Researcher: The target is a T9SS sorting signal type C domain-containing protein from Flavobacterium, possibly just one domain of it: MCFISKKLKTDNFETETNRIFIFVNKKNIKIDAVKNSIKNISVFDILGRQIYQKNEIRSSKFSIENLPSQNQILLIKVTLDDGSITTQKIIF

The starting binder is this 77-residue minibinder: SEKEIEIRLAEIMADITLAKLEYKDNKNNKKLAKKAKKEFRRYLRSFKKYLSLLSKKYGKEPRKFFRERLKEVAALD

The predicted pose of the binder on its target:
Amino acid sequence: MCFISKKLKTDNFETETNRIFIFVNKKNIKIDAVKNSIKNISVFDILGRQIYQKNEIRSSKFSIENLPSQNQILLIKVTLDDGSITTQKIIF
Amino acid sequence: SEKEIEIRLAEIMADITLAKLEYKDNKNNKKLAKKAKKEFRRYLRSFKKYLSLLSKKYGKEPRKFFRERLKEVAALD
């Protein structure tokens, strides 16, 4: 891991133990919880409408594929198996 | 420009929605729920400021679209 988790201008707030990295590639969103196990992922639009849900992932990595519509702000809610919840804004 | 203000409004709307989700997700933690409610109110004020700016510079039609979106997000559950 060669990048630095710092106070970026993207509104992402992280600690070393609960860092969640989200990568966007065309219609795909990759989520990497590093050392933590992902329980659930939910995706919301800017109005709070849920457009994606995946439960019981039980892995540190997951990829959302072929999500429709690009060029919008999405909210990615990641629930870890320890019960912690992190929600991040992305530009998709 | 009008486009820049609209982008800003979309960003703020995302922040309002994020604060609402944090409020919902932390309803059992008064400290976190209070913090989320405070952020919700702050972003709501900022949204209204930019909406007023959009209306002042570019007329009522662009404002109408965002006013209706505001109604959808302006309440906590």
């Amino acid at each position: 891991m060669c990048f630095i988790s710092k106070k970026l201008k993207t509104d992402n707030f992280e600690t070393e133990t609960n860092r969640i990295f989200i990568f966007v590639n065309k219609k795909n969103i990759k989520i990497d919880a590093v050392k933590n196990s992902i329980k659930n992922i939910s995706v919301f639009d800017i109005l709070g409408r849920q457009i994606y849900q995946k439960n019981e992932i039980r892995s540190s990595k997951f990829s959302i594929e072929n999500l429709p519509s690009q060029n919008q702000i999405l909210l990615i809610k990641v629930t870890l198996d320890d019960g912690s919840i992190t929600t991040q804004k992305i530009i998709f | 420009s009008e486009k820049e203000i609209e982008i800003r409004l979309a960003e703020i709307m995302a922040d309002i929605t994020l604060a609402k989700l944090e409020y919902k997700d932390n309803k059992n933690n008064k400290k976190l729920a209070k913090k989320a409610k405070k952020e919700f109110r702050r972003y709501l004020r900022s949204f209204k400021k930019y909406l007023s700016l959009l209306s002042k510079k570019y007329g009522k039609e662009p404002r109408k679209f965002f006013r209706e979106r505001l109604k959808e997000v302006a309440a906590l559950d």

Where do they meet?

Modeller: Nothing here is measured in a lab; the structures and effects are all computed predictions. The target site spans strand residues F44, I73, L75, K77, I85, T87 and K89, and a loop from D45 to G48. Binder helix 1 lies across it, with hydrophobic contacts and salt bridges to both lysines, while helix 3 meets target L47.

Researcher: What happens to binding if we go with T17I?

Modeller: Predicted binding gets much weaker. T17, in helix 1, rests against target I46 and L75 and hydrogen-bonds to the I46 backbone. With isoleucine, no reliable bound arrangement emerges. It is also branched but lacks a hydroxyl, so the hydrogen bond probably matters.

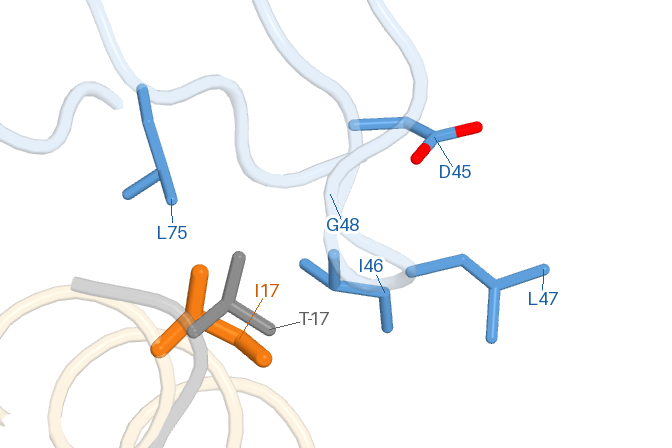
T17I near target I46 and L75, with the old side chain gray, the new one orange and target residues blue. The close-ups each come from a single predicted structure, whose polar contacts are dashed; the discussion ignores those that don't recur across predictions.

Researcher: What does L21Q do to affinity?

Modeller: It sharply reduces predicted affinity. L21, a turn further along, sits against target F44 and L75, and the glutamine version has no convincing placement. A polar amide likely suits that greasy patch poorly.

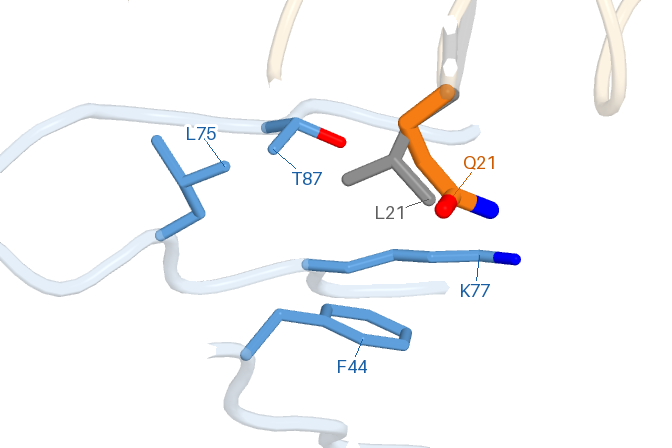
L21Q laid onto the earlier design's pose, near target F44, L75, K77 and T87.

Researcher: Does L18D damage the interface?

Modeller: Yes, predicted binding suffers badly. L18, in helix 1, covers target T87, and with aspartate the binder's position becomes uncertain. Burying a charge is probably too costly, even with target K89 nearby.

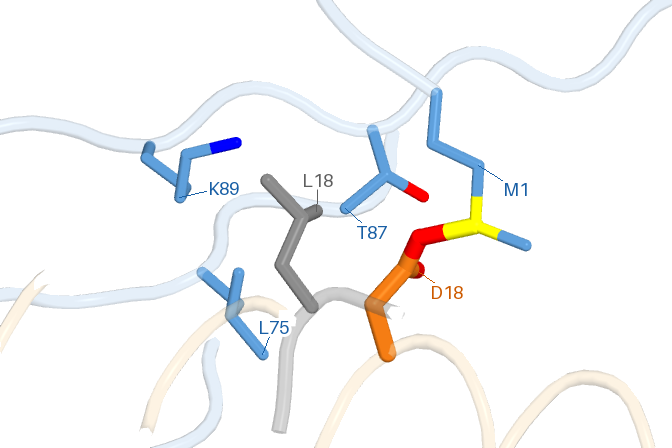
L18D near target L75, T87 and K89.

Researcher: Does A10K+E72Y weaken or strengthen binding?

Modeller: It strengthens predicted binding, and this becomes the working design. Position 10, in helix 1, only grazes target I46 and I73 with either residue. In helix 3, E72 brushes target L47, while Y72 makes no lasting contact. The contacts don't explain the gain, and neither replacement can be credited alone.

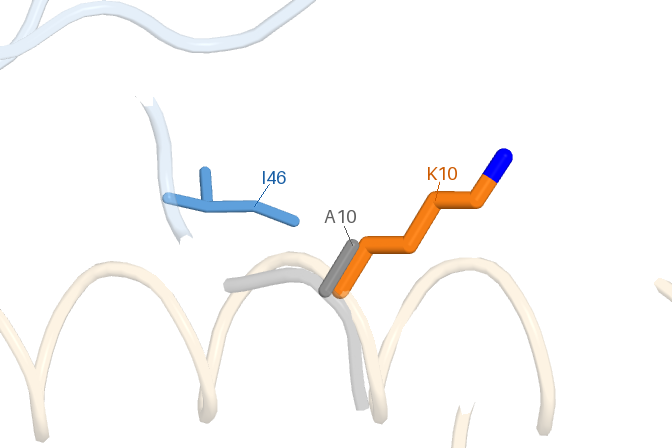
A10K beside target I46.

Researcher: Is L21V likely to strengthen binding?

Modeller: No, it is predicted to weaken it greatly, leaving no dependable pose. Valine is hydrophobic but shorter than leucine, so it may not reach target F44 and L75. It is also less comfortable in a helix.

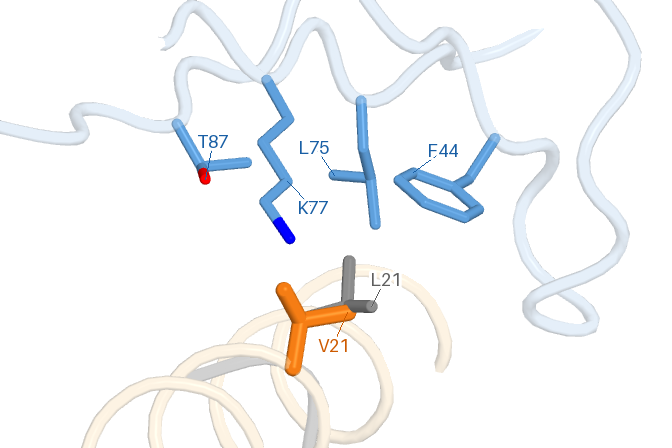
L21V near target F44, L75, K77 and T87.

Researcher: E11F: keep or toss, binding-wise?

Modeller: Either, since predicted binding is about the same. E11, in helix 1, only skims target I73 here, whereas phenylalanine lies against I73 and I91. Extra hydrophobic contact brings no evident benefit, so the working design retains E11.

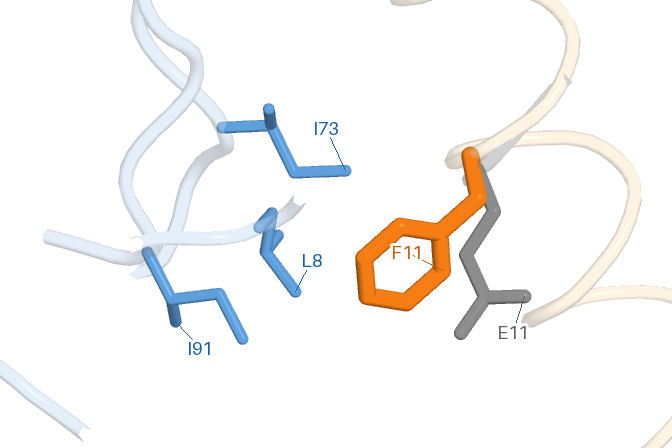
E11F near target I73 and I91, with the old binder laid onto the new pose.

Researcher: What happens if we go with R69N?

Modeller: Predicted binding improves, so N69 joins K10 and Y72 in the working design. R69, in helix 3, leans on target L47 and hydrogen-bonds to the backbone of I46 and L47. Asparagine keeps only the packing on L47. Losing hydrogen bonds doesn't explain a gain, though a shorter side chain may let the helix settle against the loop.

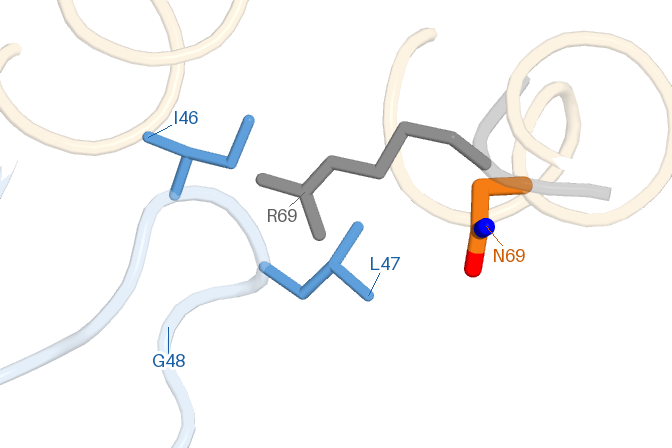
R69N beside target I46, L47 and G48.

Researcher: What does L18A+L21V do to affinity?

Modeller: It greatly reduces predicted affinity. Position 18 trades target T87 for L75, while position 21 loses F44 and L75 and merely brushes K77. Shrinking both leucines probably leaves the interface underfilled. L21V alone already fares badly, so alanine's share is unclear.

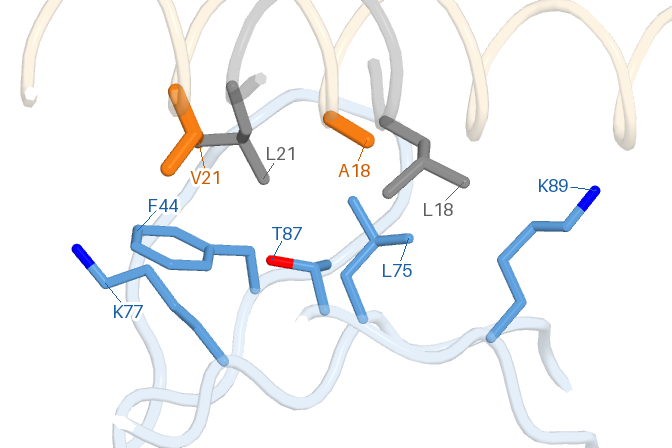
L18A+L21V near target F44, L75, K77, T87 and K89.

Researcher: Does K10A+Y72E damage the interface?

Modeller: No, binding likely holds. In the working design, K10 now rests on target I46 and Y72 on L47, and restoring the original residues leaves only glancing contacts. The pair's earlier advantage isn't apparent with N69 present. K10 and Y72 stay, but seem dispensable.

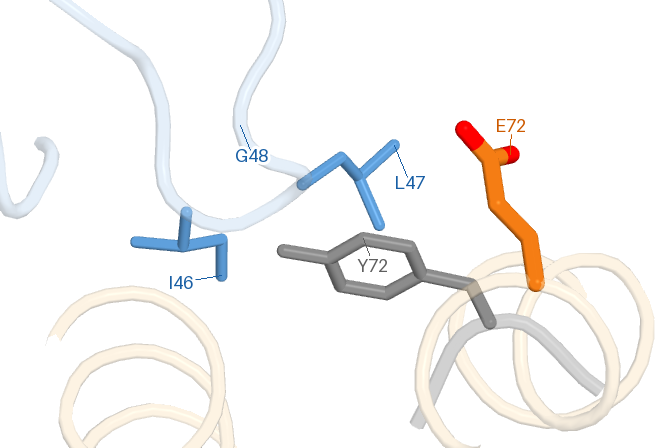
Y72E beside target I46, L47 and G48.

Researcher: Does D15W+N69W weaken or strengthen binding?

Modeller: It weakens predicted binding severely. D15, in helix 1, forms a salt bridge with target K89, and N69 sits against L47. With both tryptophans, there is no trustworthy pose. The lost charge pair, crowding at the loop, or both could be responsible.

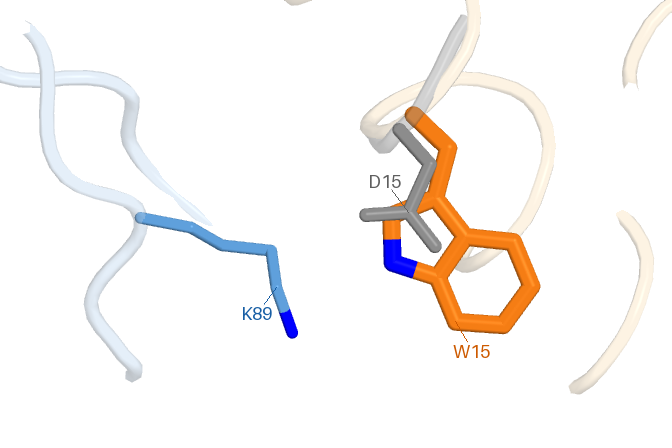
D15W beside target K89.

Researcher: Is E11A+Y72H likely to strengthen binding?

Modeller: No, it is probably neutral. Alanine loosens position 11's contact with target I73. Histidine keeps position 72 against target L47 and adds a hydrogen bond to its backbone. The effects could cancel, but both positions already look tolerant. The working design is unchanged.

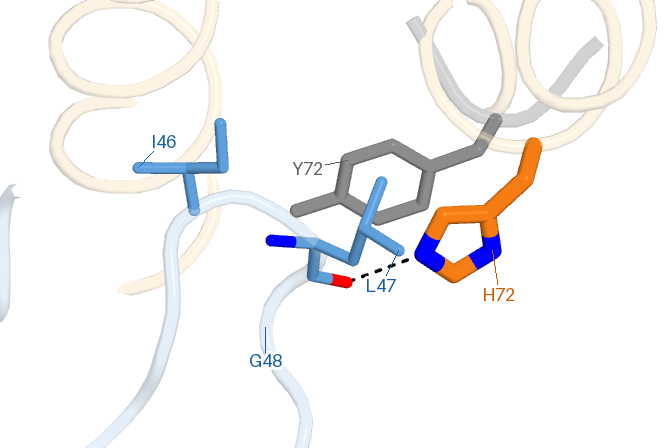
Y72H beside target I46, L47 and G48.

Researcher: L18I: keep or toss?

Modeller: Toss; predicted binding worsens. Isoleucine contacts target L75 and K89 instead of T87, and binder L21 loses its contact with L75. Branching closer to the backbone seems to disturb the neighbouring packing, so shape likely matters here as well as hydrophobicity.

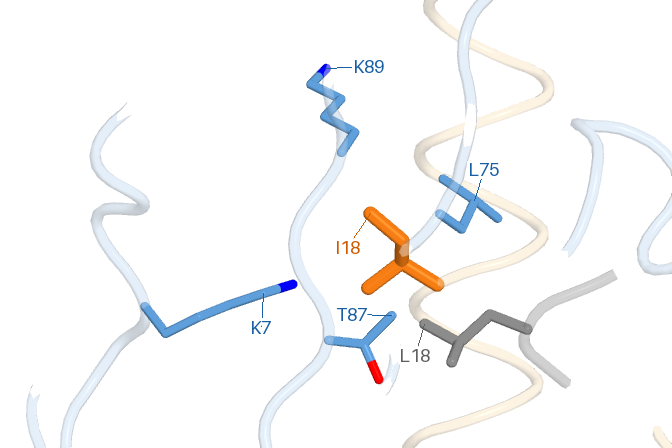
L18I near target L75, T87 and K89.

Researcher: What happens to binding with A14M+Y72W?

Modeller: It is predicted to get much weaker. A14, in helix 1, sits against target I73, while methionine also reaches I46, L74, L75 and K89, and binder L18 picks up L75. Position 72 stays on target L47. More contact need not mean a better fit: methionine may be crowding a tight spot, though this pair doesn't isolate it.

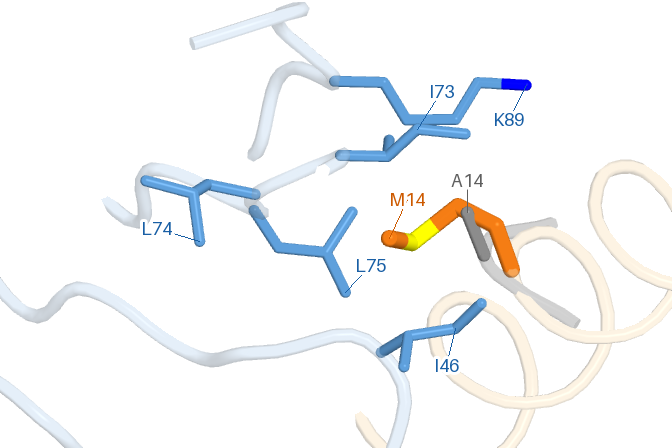
A14M among target I46, I73, L74, L75 and K89.

Researcher: What does L21P+F65V do to affinity?

Modeller: Predicted affinity falls steeply, with no credible bound arrangement. L21 normally covers target F44 and L75, and F65, in helix 3, covers I46 and L47. Proline may kink helix 1 and valine offers less surface, but their effects can't be separated.

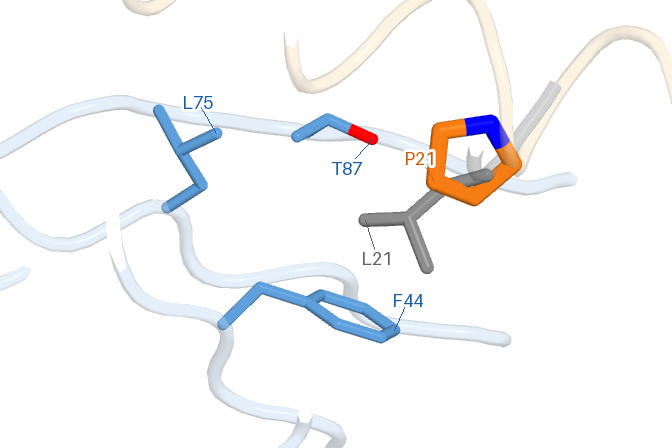
L21P near target F44, L75 and T87.

Researcher: Does Y72N damage the interface?

Modeller: No, binding is expected to hold. Tyrosine lies against target L47 and asparagine scarcely reaches it, which suggests the ring contributes little. With no gain, Y72 stays.

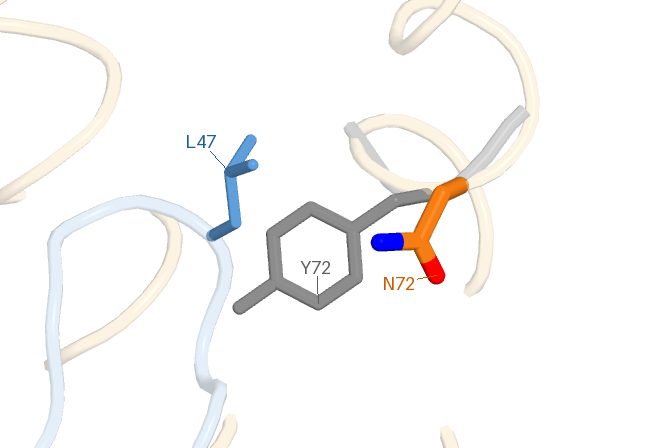
Y72N beside target L47, with the old binder laid onto the new pose.

Researcher: Does F47L+R67E weaken or strengthen binding?

Modeller: Neither; predicted binding is steady. Binder positions 47, in helix 2, and 67, in helix 3, make no sustained target contact before or after. Binder F65 loses target I46 and L47, and Y72 loses L47, so those contacts seem nonessential. The pair isn't carried forward.

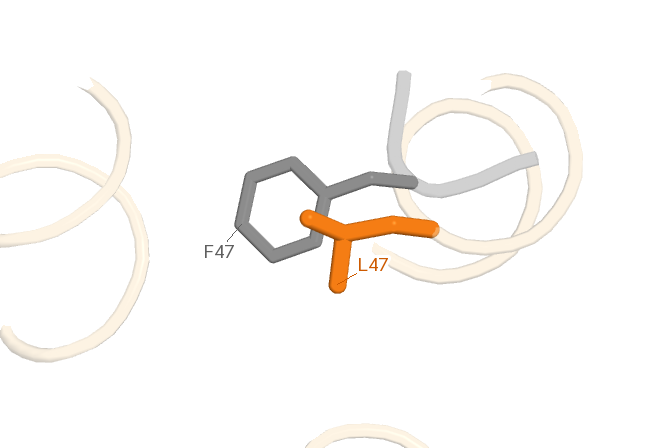
F47L in the binder, with no target residue close enough to draw.

Researcher: Is D25A likely to strengthen binding?

Modeller: No, it is predicted to weaken it greatly. D25, in helix 1, forms a salt bridge with target K77 and rests on I85. Alanine loses the bridge and hardly reaches I85, so this charge pair probably anchors that end of the helix.

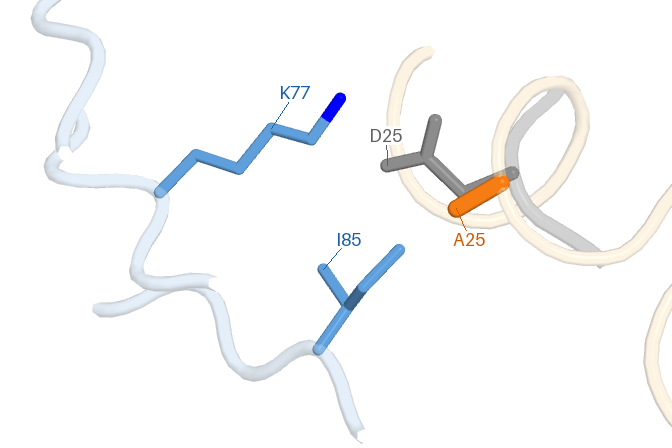
D25A beside target K77 and I85.

Researcher: A14Y: keep or toss?

Modeller: Toss; predicted binding is far worse. Alanine fits against target I73, but tyrosine leaves the binder without a reliable placement. Together with the methionine design, this suggests little room at position 14.

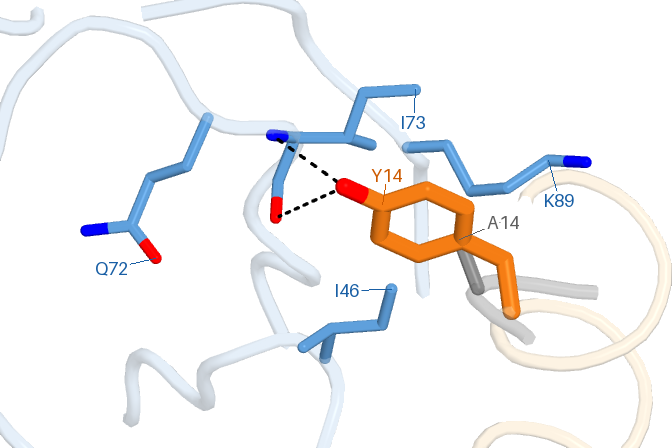
A14Y near target I46, Q72, I73 and K89.

Researcher: Which design comes out best?

Modeller: The one carrying A10K+R69N+E72Y, with a confidently modelled interface and far better predicted binding than the start: SEKEIEIRLKEIMADITLAKLEYKDNKNNKKLAKKAKKEFRRYLRSFKKYLSLLSKKYGKEPRKFFRENLKYVAALD

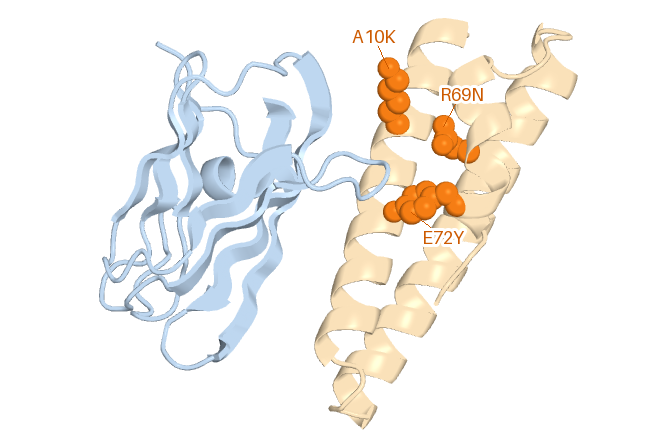
The final complex, with the target pale blue, the binder pale orange and the side chains that differ from the start as orange spheres.

Researcher: So what does this target want from a binder?

Modeller: The predictions favor a closely fitted helix 1: small A14 against target I73, T17 hydrogen-bonding to the I46 backbone, and leucines at 18 and 21 over T87, F44 and L75. They favor aspartate at 25 opposite target K77. D15 opposite K89 looks worth keeping too, though it is never replaced alone. In helix 3, asparagine is preferred to arginine at 69, beside target L47, while binder positions 10, 11 and 72 appear fairly forgiving. The predictions argue against bulk at 14, losing the hydroxyl at 17, polar or differently branched side chains at 18 and 21, and stripping the acidic side chain from 25.